The target was an Ivy family c-type lysozyme inhibitor from Janthinobacterium.

Target sequence: MRRTLKLIVLLTLGAAATAPAAAKKTLIEKALACATPTACPYFPAMYRGERDFRLAFEAAIGQAGIARPSWVPNGVAAPVEPIRVDGTTQLFTSVCEPHNCGEHRFMLLYDVATKRMSGLYISPVEGGKAKKRYFGDPGPAQRDVLKKDERD

Starting nanobody, numbered sequentially along the chain: QVQLQESGGGLVQAGGSLRLSCAASGNIFLLIGMGWYRQAPGKEREFVASIRKTGRTFYADSVKGRFTISRDNAKNTVYLQMNSLKPEDTAVYYCAVELPDYDKPGSAYIYWGQGTQVTVSS

Here is the predicted structure of the unmutated complex.
């Protein structure tokens, strides 16, 4: 799209675009502060509503050579919750293939400060055990968090 | 399906302790959390304590400082250590496992155990 058209739309002072109420929290802020599951955003909303989160996910799987499954972002998903990992606060969540969560799922950690994602991807293999792949260079503490679901 | 095996209830004198256990098995992928609710005769079921997959814990105000929830991830088992028990703690205690609702994305469903009786005599 031409630069002038985007600038005119952004500069037309649509009140909804320029100065919403100062108390409105981003989905990242809601996830960091959530105290109950109903207060935490889930993976689909976070993926759609937070560009940095979405781009971190896409960059991490792209660098790992993982094709994005068709059920991302609309799979069965957990809330996005804060966790202290290796002296940092990260956001932990998961998403899986409907009706196949045991063999096809992501476990994810998003580092809010660095905007980097790491994870564990479990994918089906015909005639064998599901394949497990860490991606995004998780350290030992991150791997410990990510593998908590892999023990059926 | 999800299977829940509860244990550890019984009769105890006021000031005593009990430890409840609940083991979850079956289709528990993407587990959100495990916890305990209780229901006294003639009352609504009320939240007691929960532990998230992340390790975060939550307690009802009435049990803070007396009850401790913990989890063994390898066994998918949650424990509720109940200390300084009071007659008001008398109830059926239900294990609860929270999983994503497959039919309503972005929401959760609770699976309930059969319940175990805790009776605290004065």
């Amino acid at each position: 799209m031409r630069r002038t058209l985007k600038l005119i739309v952004l500069l037309t002072l649509g009140a909804a675009a320029t100065a919403p109420a100062a108390a409105k929290k981003t989905l990242i802020e809601k996830a960091l502060a959530c105290a109950t599951p109903t207060a935490c955003p889930y993976f689909p909303a976070m993926y759609r509503g937070e560009r940095d989160f979405r781009l971190a996910f896409e960059a991490a799987i792209g660098q790992a050579g993982i094709a994005r499954p068709s059920w991302v972002p609309n799979g069965v998903a957990a809330p996005v919750e804060p966790i202290r990992v290796d002296g940092t606060t990260q956001l932990f969540t998961s998403v899986c293939e409907p009706h196949n969560c045991g063999e096809h799922r992501f476990m994810l950690l998003y580092d809010v400060a660095t905007k980097r994602m790491s994870g564990l991807y479990i994918s089906p293999v015909e005639g064998g055990k599901a394949k497990k792949r860490y991606f995004g260079d998780p350290g030992p503490a991150q791997r410990d968090v990510l593998k908590k679901d892999e023990r059926d | 399906q999800v299977q829940l095996q509860e244990s550890g209830g019984g009769l105890v004198q006021a000031g005593g302790s009990l430890r409840l256990s609940c083991a979850a098995s079956g289709n528990i992928f993407l587990l959100i959390g495990m916890g305990w609710y209780r229901q006294a005769p003639g009352k609504e079921r009320e939240f007691v304590a929960s532990i998230r997959k992340t390790g975060r814990t939550f307690y009802a105000d009435s049990v803070k400082g007396r009850f401790t929830i913990s989890r063994d991830n390898a066994k998918n088992t949650v424990y509720l250590q109940m200390n300084s028990l009071k007659p008001e703690d008398t109830a059926v205690y239900y294990c609860a496992v929270e999983l994503p609702d497959y039919d309503k994305p972005g929401s959760a469903y609770i699976y309930w155990g059969q319940g175990t009786q805790v009776t605290v005599s004065s």

All structures and outcomes were computed predictions, and none was confirmed by experiment.

## Step 1: Thr54

The binder received aspartate in place of Thr54, a CDR2 residue that lay against target Glu81, Ile83 and Phe92. The complex was predicted to be looser than with the starting design, which remained the working design. No reliable pose emerged. A carboxylate probably suited neither the acidic Glu81 nor its hydrophobic neighbors.

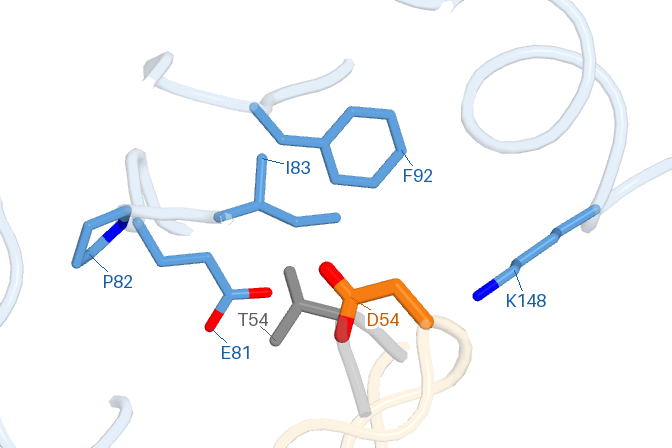
Aspartate (orange) in place of Thr54 (gray), with target residues (blue) including Glu81, Ile83 and Phe92. The close-ups each come from a single predicted structure, whose polar contacts are dashed; a bond that most other predictions lack is treated as absent in the text.

## Step 2: Ser107

Arginine was tried in place of Ser107 in CDR3, which only grazed target Tyr42. With this edit installed, the nanobody was expected to be an equivalent binder, and serine stayed. Arginine made equally little contact, suggesting a peripheral position, although binder Leu30 lost touch with target Val95.

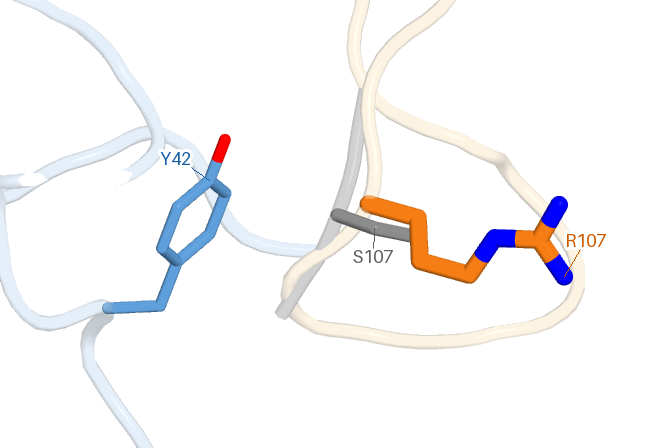
Arginine in place of Ser107, with target Tyr42.

## Step 3: Arg56

The edit was lysine in place of Arg56 in CDR2. The arginine formed a salt bridge with target Glu81, hydrogen-bonded to the Cys34 backbone and touched Pro82. Modeling suggested that the binder retained its affinity, and the edit was not adopted. The pose shifted and lysine found no steady partner, so the contacts did not explain the tie.

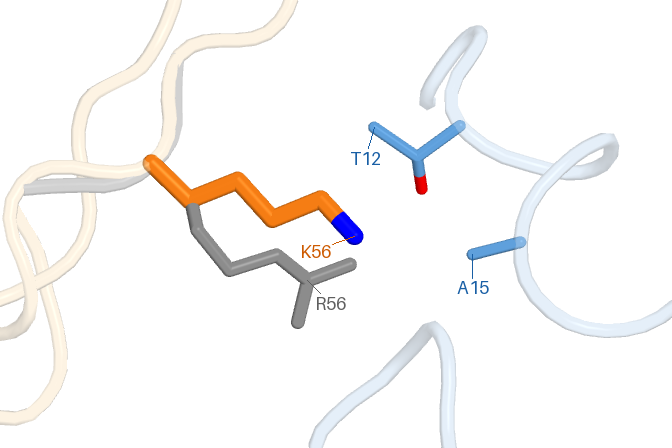
Lysine in place of Arg56, with target Thr12 and Ala15 and the earlier binder overlaid on the new pose.

## Step 4: Leu31, Thr54 and Arg56

This step combined isoleucine in place of Leu31, valine in place of Thr54 and glutamine in place of Arg56. Leu31 in CDR1 brushed target Asp149, while both CDR2 residues engaged target Glu81. The predicted complex was looser than with the working design, and the edits were dropped. Without a dependable pose or separate variants, no single edit could be blamed.

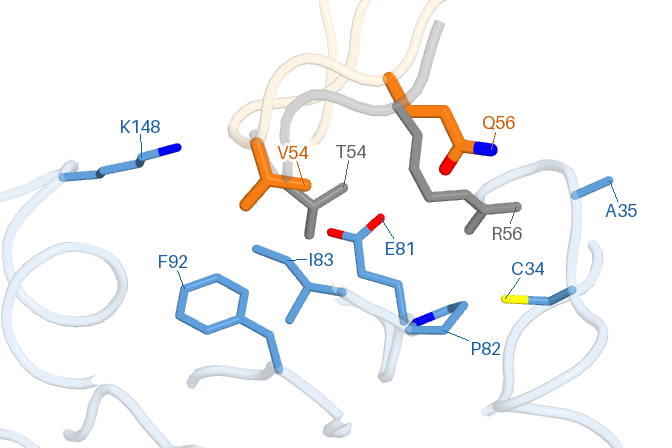
Valine in place of Thr54 and glutamine in place of Arg56, with target Cys34, Glu81, Ile83 and Phe92.

## Step 5: Thr54, Phe58 and Tyr102

Glutamate in place of Thr54 came with leucine in place of Phe58 and lysine in place of Tyr102. The original residues touched the target's Glu81 patch, Ala35 and Val76, respectively. The variant was expected to be an inferior binder and was set aside. Its pose was uncertain; repulsion between binder Glu54 and target Glu81 was one possible contributor.

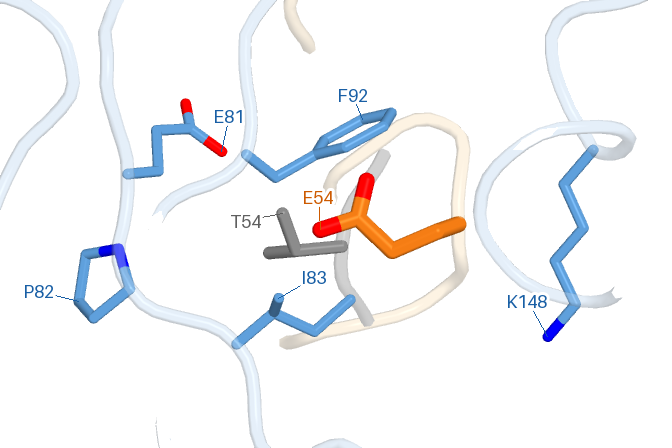
Glutamate in place of Thr54, with target Glu81, Ile83 and Phe92.

## Step 6: Arg52, Thr54 and Tyr102

The binder received alanine in place of Arg52, asparagine in place of Thr54 and leucine in place of Tyr102. Arg52 in CDR2 touched target Pro37 and paired with Glu81, which binder Thr54 also met; Tyr102 in CDR3 rested on target Val76. Modeling suggested a loss of affinity, and none of the edits was kept. No clear pose emerged, and their effects could not be separated.

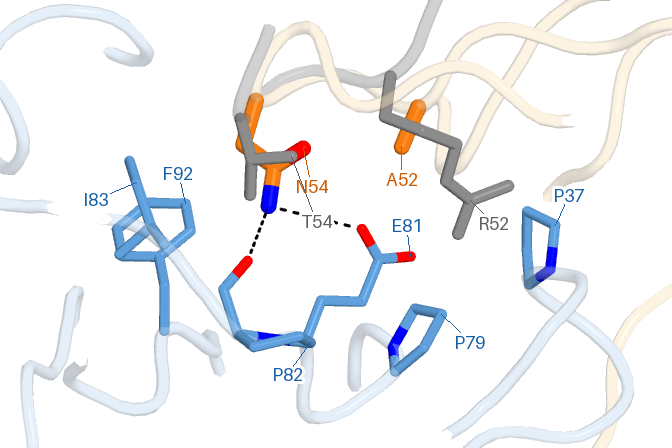
Asparagine in place of Thr54 and alanine in place of Arg52, with target Pro37, Glu81 and Phe92.

## Step 7: Arg52

Serine was tried alone in place of Arg52, the partner of target Pro37 and Glu81. The complex was predicted to be tighter, and this variant became the working design.

Binder Ser52 and Thr54 both hydrogen-bonded to target Glu81. Binder Phe58 gained contact with target Thr36 and Pro37, while binder Leu30 lost target Val95. The small hydroxyl side chain probably satisfied the carboxylate while letting its neighbors settle closer.

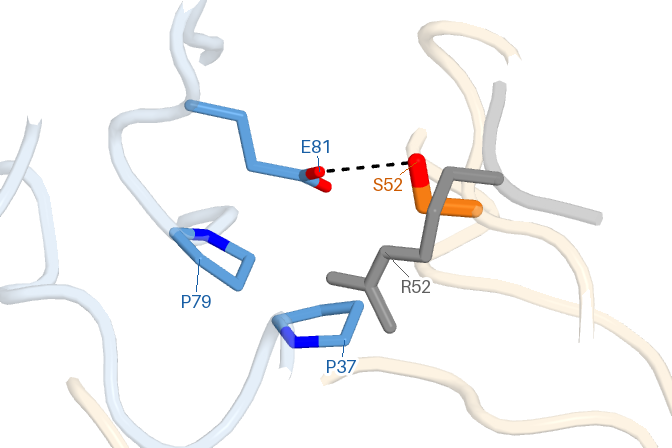
Serine in place of Arg52, with target Pro37, Pro79 and Glu81.

## Step 8: Pro100

The edit was alanine in place of Pro100, whose ring in CDR3 sat against target Val76 and Ala77. With alanine installed, the nanobody was expected to be a far inferior binder, so proline stayed. The variant could not be placed reliably. Proline may have supplied both a nonpolar surface and a restraint on the loop's shape.

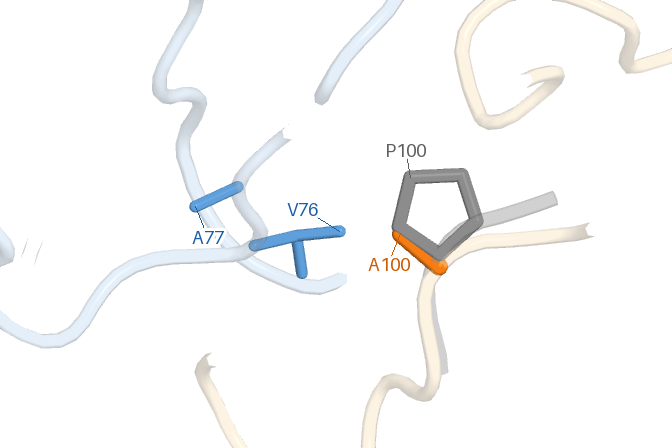
Alanine in place of Pro100, with target Val76 and Ala77.

## Step 9: Phe58

Tyrosine was introduced in place of Phe58 in CDR2, which covered target Ala35, Thr36 and Pro37. Modeling suggested a large loss of affinity, and the edit was discarded. No trustworthy pose resulted. The added hydroxyl may have lacked room or a hydrogen-bond partner.

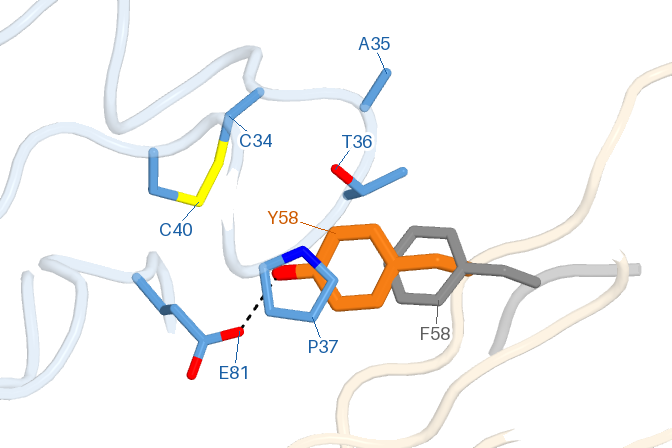
Tyrosine in place of Phe58, with target Ala35, Thr36 and Pro37.

## Step 10: Leu30

The binder received phenylalanine in place of Leu30, a CDR1 residue nestled among target Val76, Ala77, Ser94 and Cys96. The computed complex was looser than with the working design, and leucine was retained. The ring kept those partners and added target Val95 and Arg105, so contacts alone did not explain the decline. A rigid aromatic group possibly fitted less comfortably.

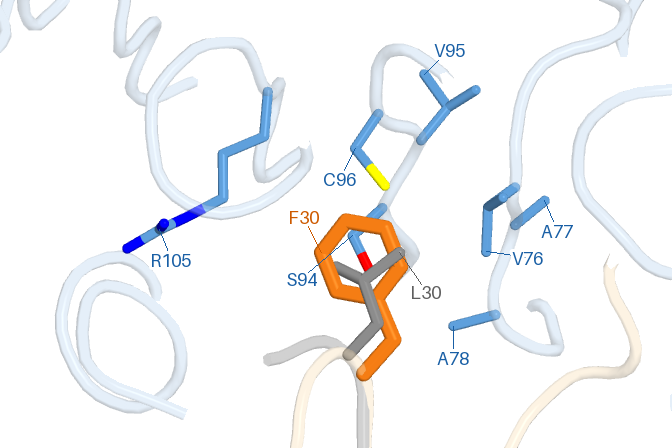
Phenylalanine in place of Leu30, with target Val76, Val95, Cys96 and Arg105.

## Step 11: Phe29

Lysine was tried in place of Phe29 in CDR1, whose ring lay on target Cys101, Gly102 and Arg105. The variant was expected to be a much poorer binder and was not kept. Its pose was unresolved. Lysine removed a flat packing surface and probably brought a like charge near Arg105.

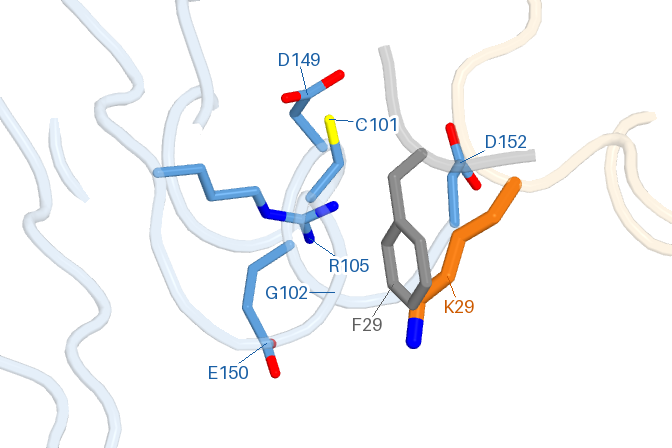
Lysine in place of Phe29, with target Cys101, Gly102 and Arg105.

## Step 12: Phe29

Aspartate in place of Phe29 put the opposite charge at the same site. Modeling suggested that the binder lost much of its affinity, and phenylalanine stayed. Again there was no reliable pose. Since both charges fared badly, loss of the aromatic ring was the likelier common cause.

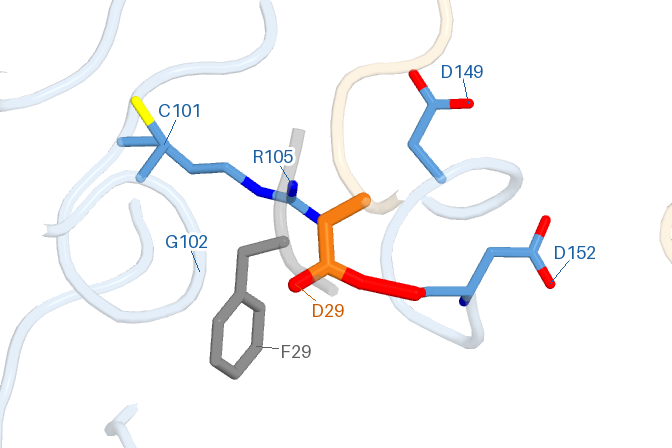
Aspartate in place of Phe29, with target Cys101, Gly102 and Arg105.

## Step 13: Ile32

The edit was valine in place of Ile32 in CDR1, which contacted target Pro37, Tyr42 and Pro79. The complex was predicted to be far looser, leaving the working design unchanged. No dependable pose was found. Valine, one carbon smaller, may have failed to fill the space among these rings.

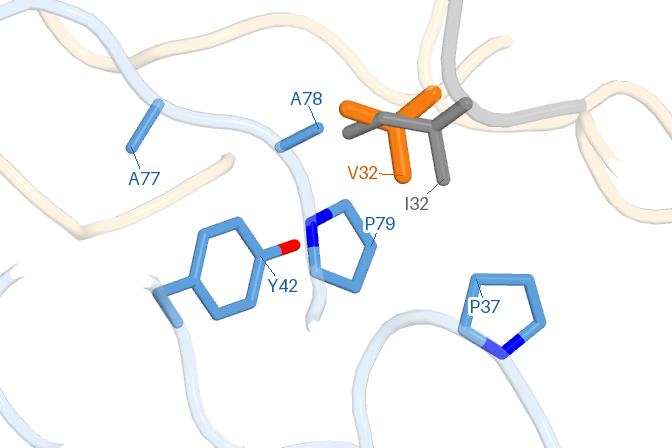
Valine in place of Ile32, with target Pro37, Tyr42 and Pro79.

## Step 14: Thr54

Proline was introduced in place of Thr54, which lay against target Glu81, Ile83 and Phe92 and hydrogen-bonded to Glu81 and the Pro82 backbone. With proline installed, the nanobody was expected to be a far superior binder, and it became the working design.

Pro54 gave up those hydrogen bonds but kept the packing, and its backbone hydrogen-bonded to target Lys148. Binder Leu30 regained target Val95, while binder Phe58 lost target Ala35. The ring probably suited the hydrophobic patch and held CDR2 in a favorable shape.

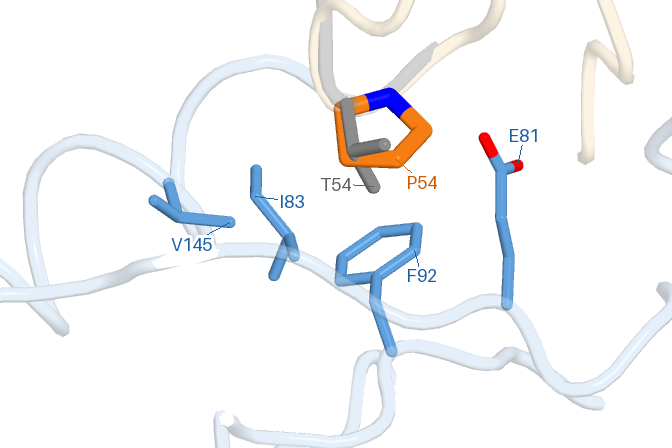
Proline in place of Thr54, with target Glu81, Ile83, Phe92 and Val145 and the earlier binder overlaid on the new pose.

## Step 15: Arg56

The binder received tyrosine in place of Arg56, which still engaged target Glu81, Pro82 and the Cys34 backbone. Modeling suggested a steep fall in affinity, and arginine was kept. The pose was uncertain. Because lysine had earlier been tolerated, the position may have preferred a flexible cation to a bulky ring.

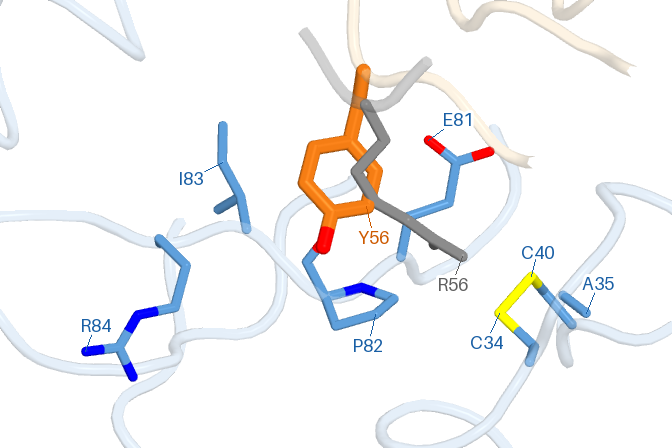
Tyrosine in place of Arg56, with target Cys34, Glu81 and Pro82.

## Step 16: Phe29, Gly33 and Lys53

This step combined tryptophan in place of Phe29, serine in place of Gly33 and serine in place of Lys53. In CDR1, Phe29 touched target Cys101, Gly102, Arg105 and Arg151, whereas binder Gly33 had no steady partner. Lys53 in CDR2 met target Phe92 and formed a salt bridge with Asp149. The complex was predicted to be tighter, and all three edits entered the working design.

Binder Trp29 kept the same partners, Ser33 made no lasting contact, and Ser53 only skimmed the target, without the salt bridge. Binder Ile28 gained a backbone hydrogen bond to target Arg151. The larger ring may have suited the arginines, but no edit could be credited individually.

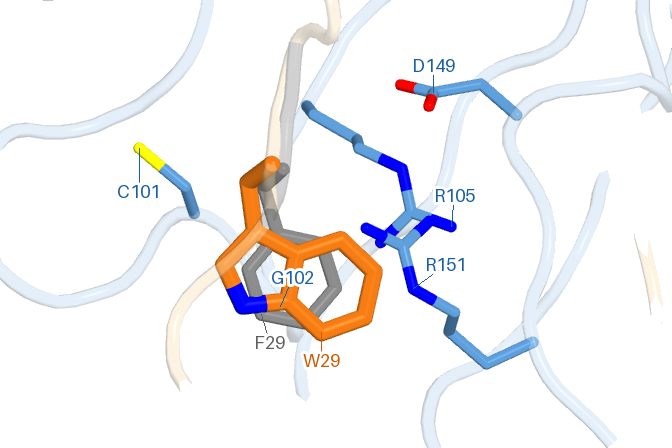
Tryptophan in place of Phe29, with target Cys101, Gly102, Arg105 and Arg151.

## Step 17: Gly106

Serine was tried in place of Gly106 in CDR3, which scarcely reached target Tyr42. The variant was expected to be an equivalent binder and was not carried forward. Serine rested against Tyr42, but binder framework residue Asn76 lost contact with target Arg151, perhaps offsetting the gain.

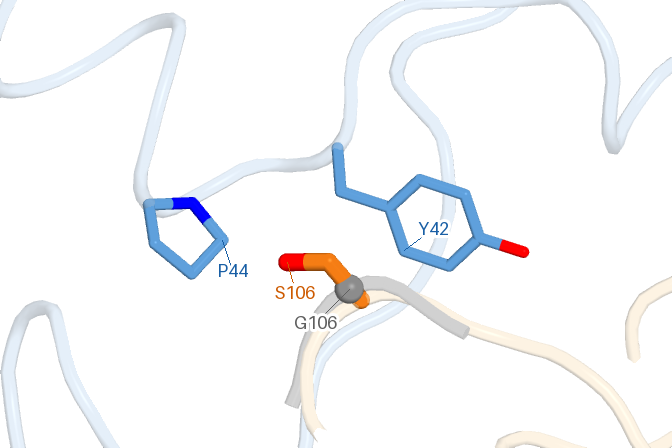
Serine in place of Gly106, with target Tyr42 and Pro44.

## Step 18: Glu98

The edit was histidine in place of Glu98 in CDR3, which touched target Thr38. Modeling suggested that the binder lost considerable affinity, and the edit was dropped.

In a shifted pose, histidine met target Pro37, and binder Ile32, Ser33 and Phe47 gained target Ala78, Pro79 and Thr36, respectively. However, binder Ile28 lost its hydrogen bond and Leu30 left target Val76 and Ala77. The shift apparently traded valuable CDR1 contacts for poorer ones.

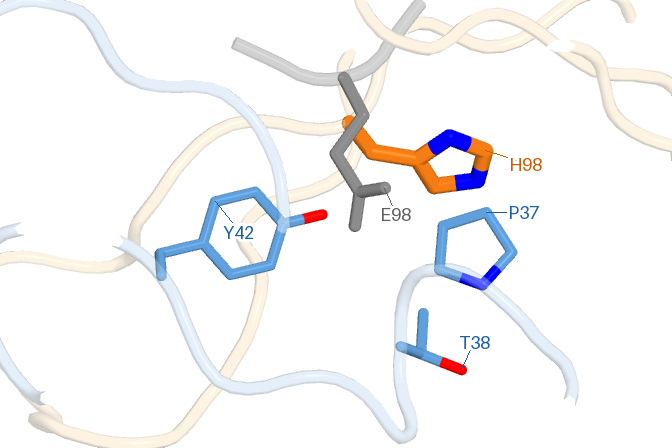
Histidine in place of Glu98, with target Pro37, Thr38 and Tyr42 and the earlier binder overlaid on the new pose.

## Final design

The best design came from step 16. It carried Trp29, Ser33, Ser52, Ser53 and Pro54, and was predicted to bind far better than the starting nanobody, with a confidently modeled interface.

Final sequence: QVQLQESGGGLVQAGGSLRLSCAASGNIWLLISMGWYRQAPGKEREFVASISSPGRTFYADSVKGRFTISRDNAKNTVYLQMNSLKPEDTAVYYCAVELPDYDKPGSAYIYWGQGTQVTVSS

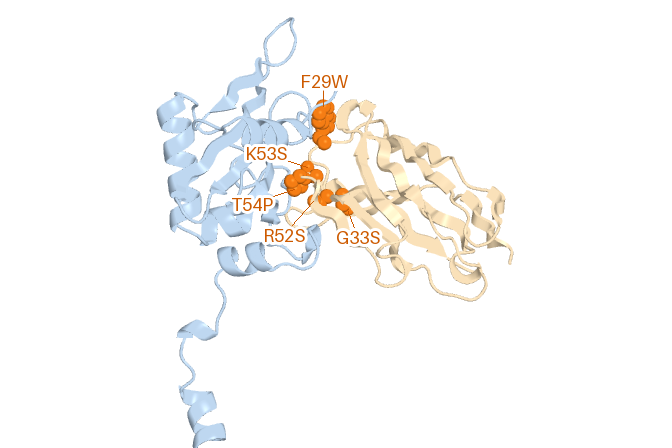
The final complex, with the target in pale blue, the binder in pale orange and side chains differing from the start as orange spheres.

In CDR1, the predictions favored an aromatic ring at position 29 against target Arg105 and Arg151, leucine at 30 against target Val76 and Cys96, and isoleucine at 32 against target Pro37 and Pro79. In CDR2, they favored serine at 52 and a flexible cation at 56, with serine and arginine both engaging target Glu81. Proline at 54 suited target Ile83 and Phe92, and phenylalanine at 58 suited target Thr36 and Pro37. In CDR3, proline at 100 covered target Val76 and Ala77, while the edits at binder positions 106 and 107 mattered little.

The predictions disfavored charge at binder position 29, an acid at 54, phenylalanine at 30, tyrosine at 56 or 58, histidine at 98, and smaller side chains at 32 or 100.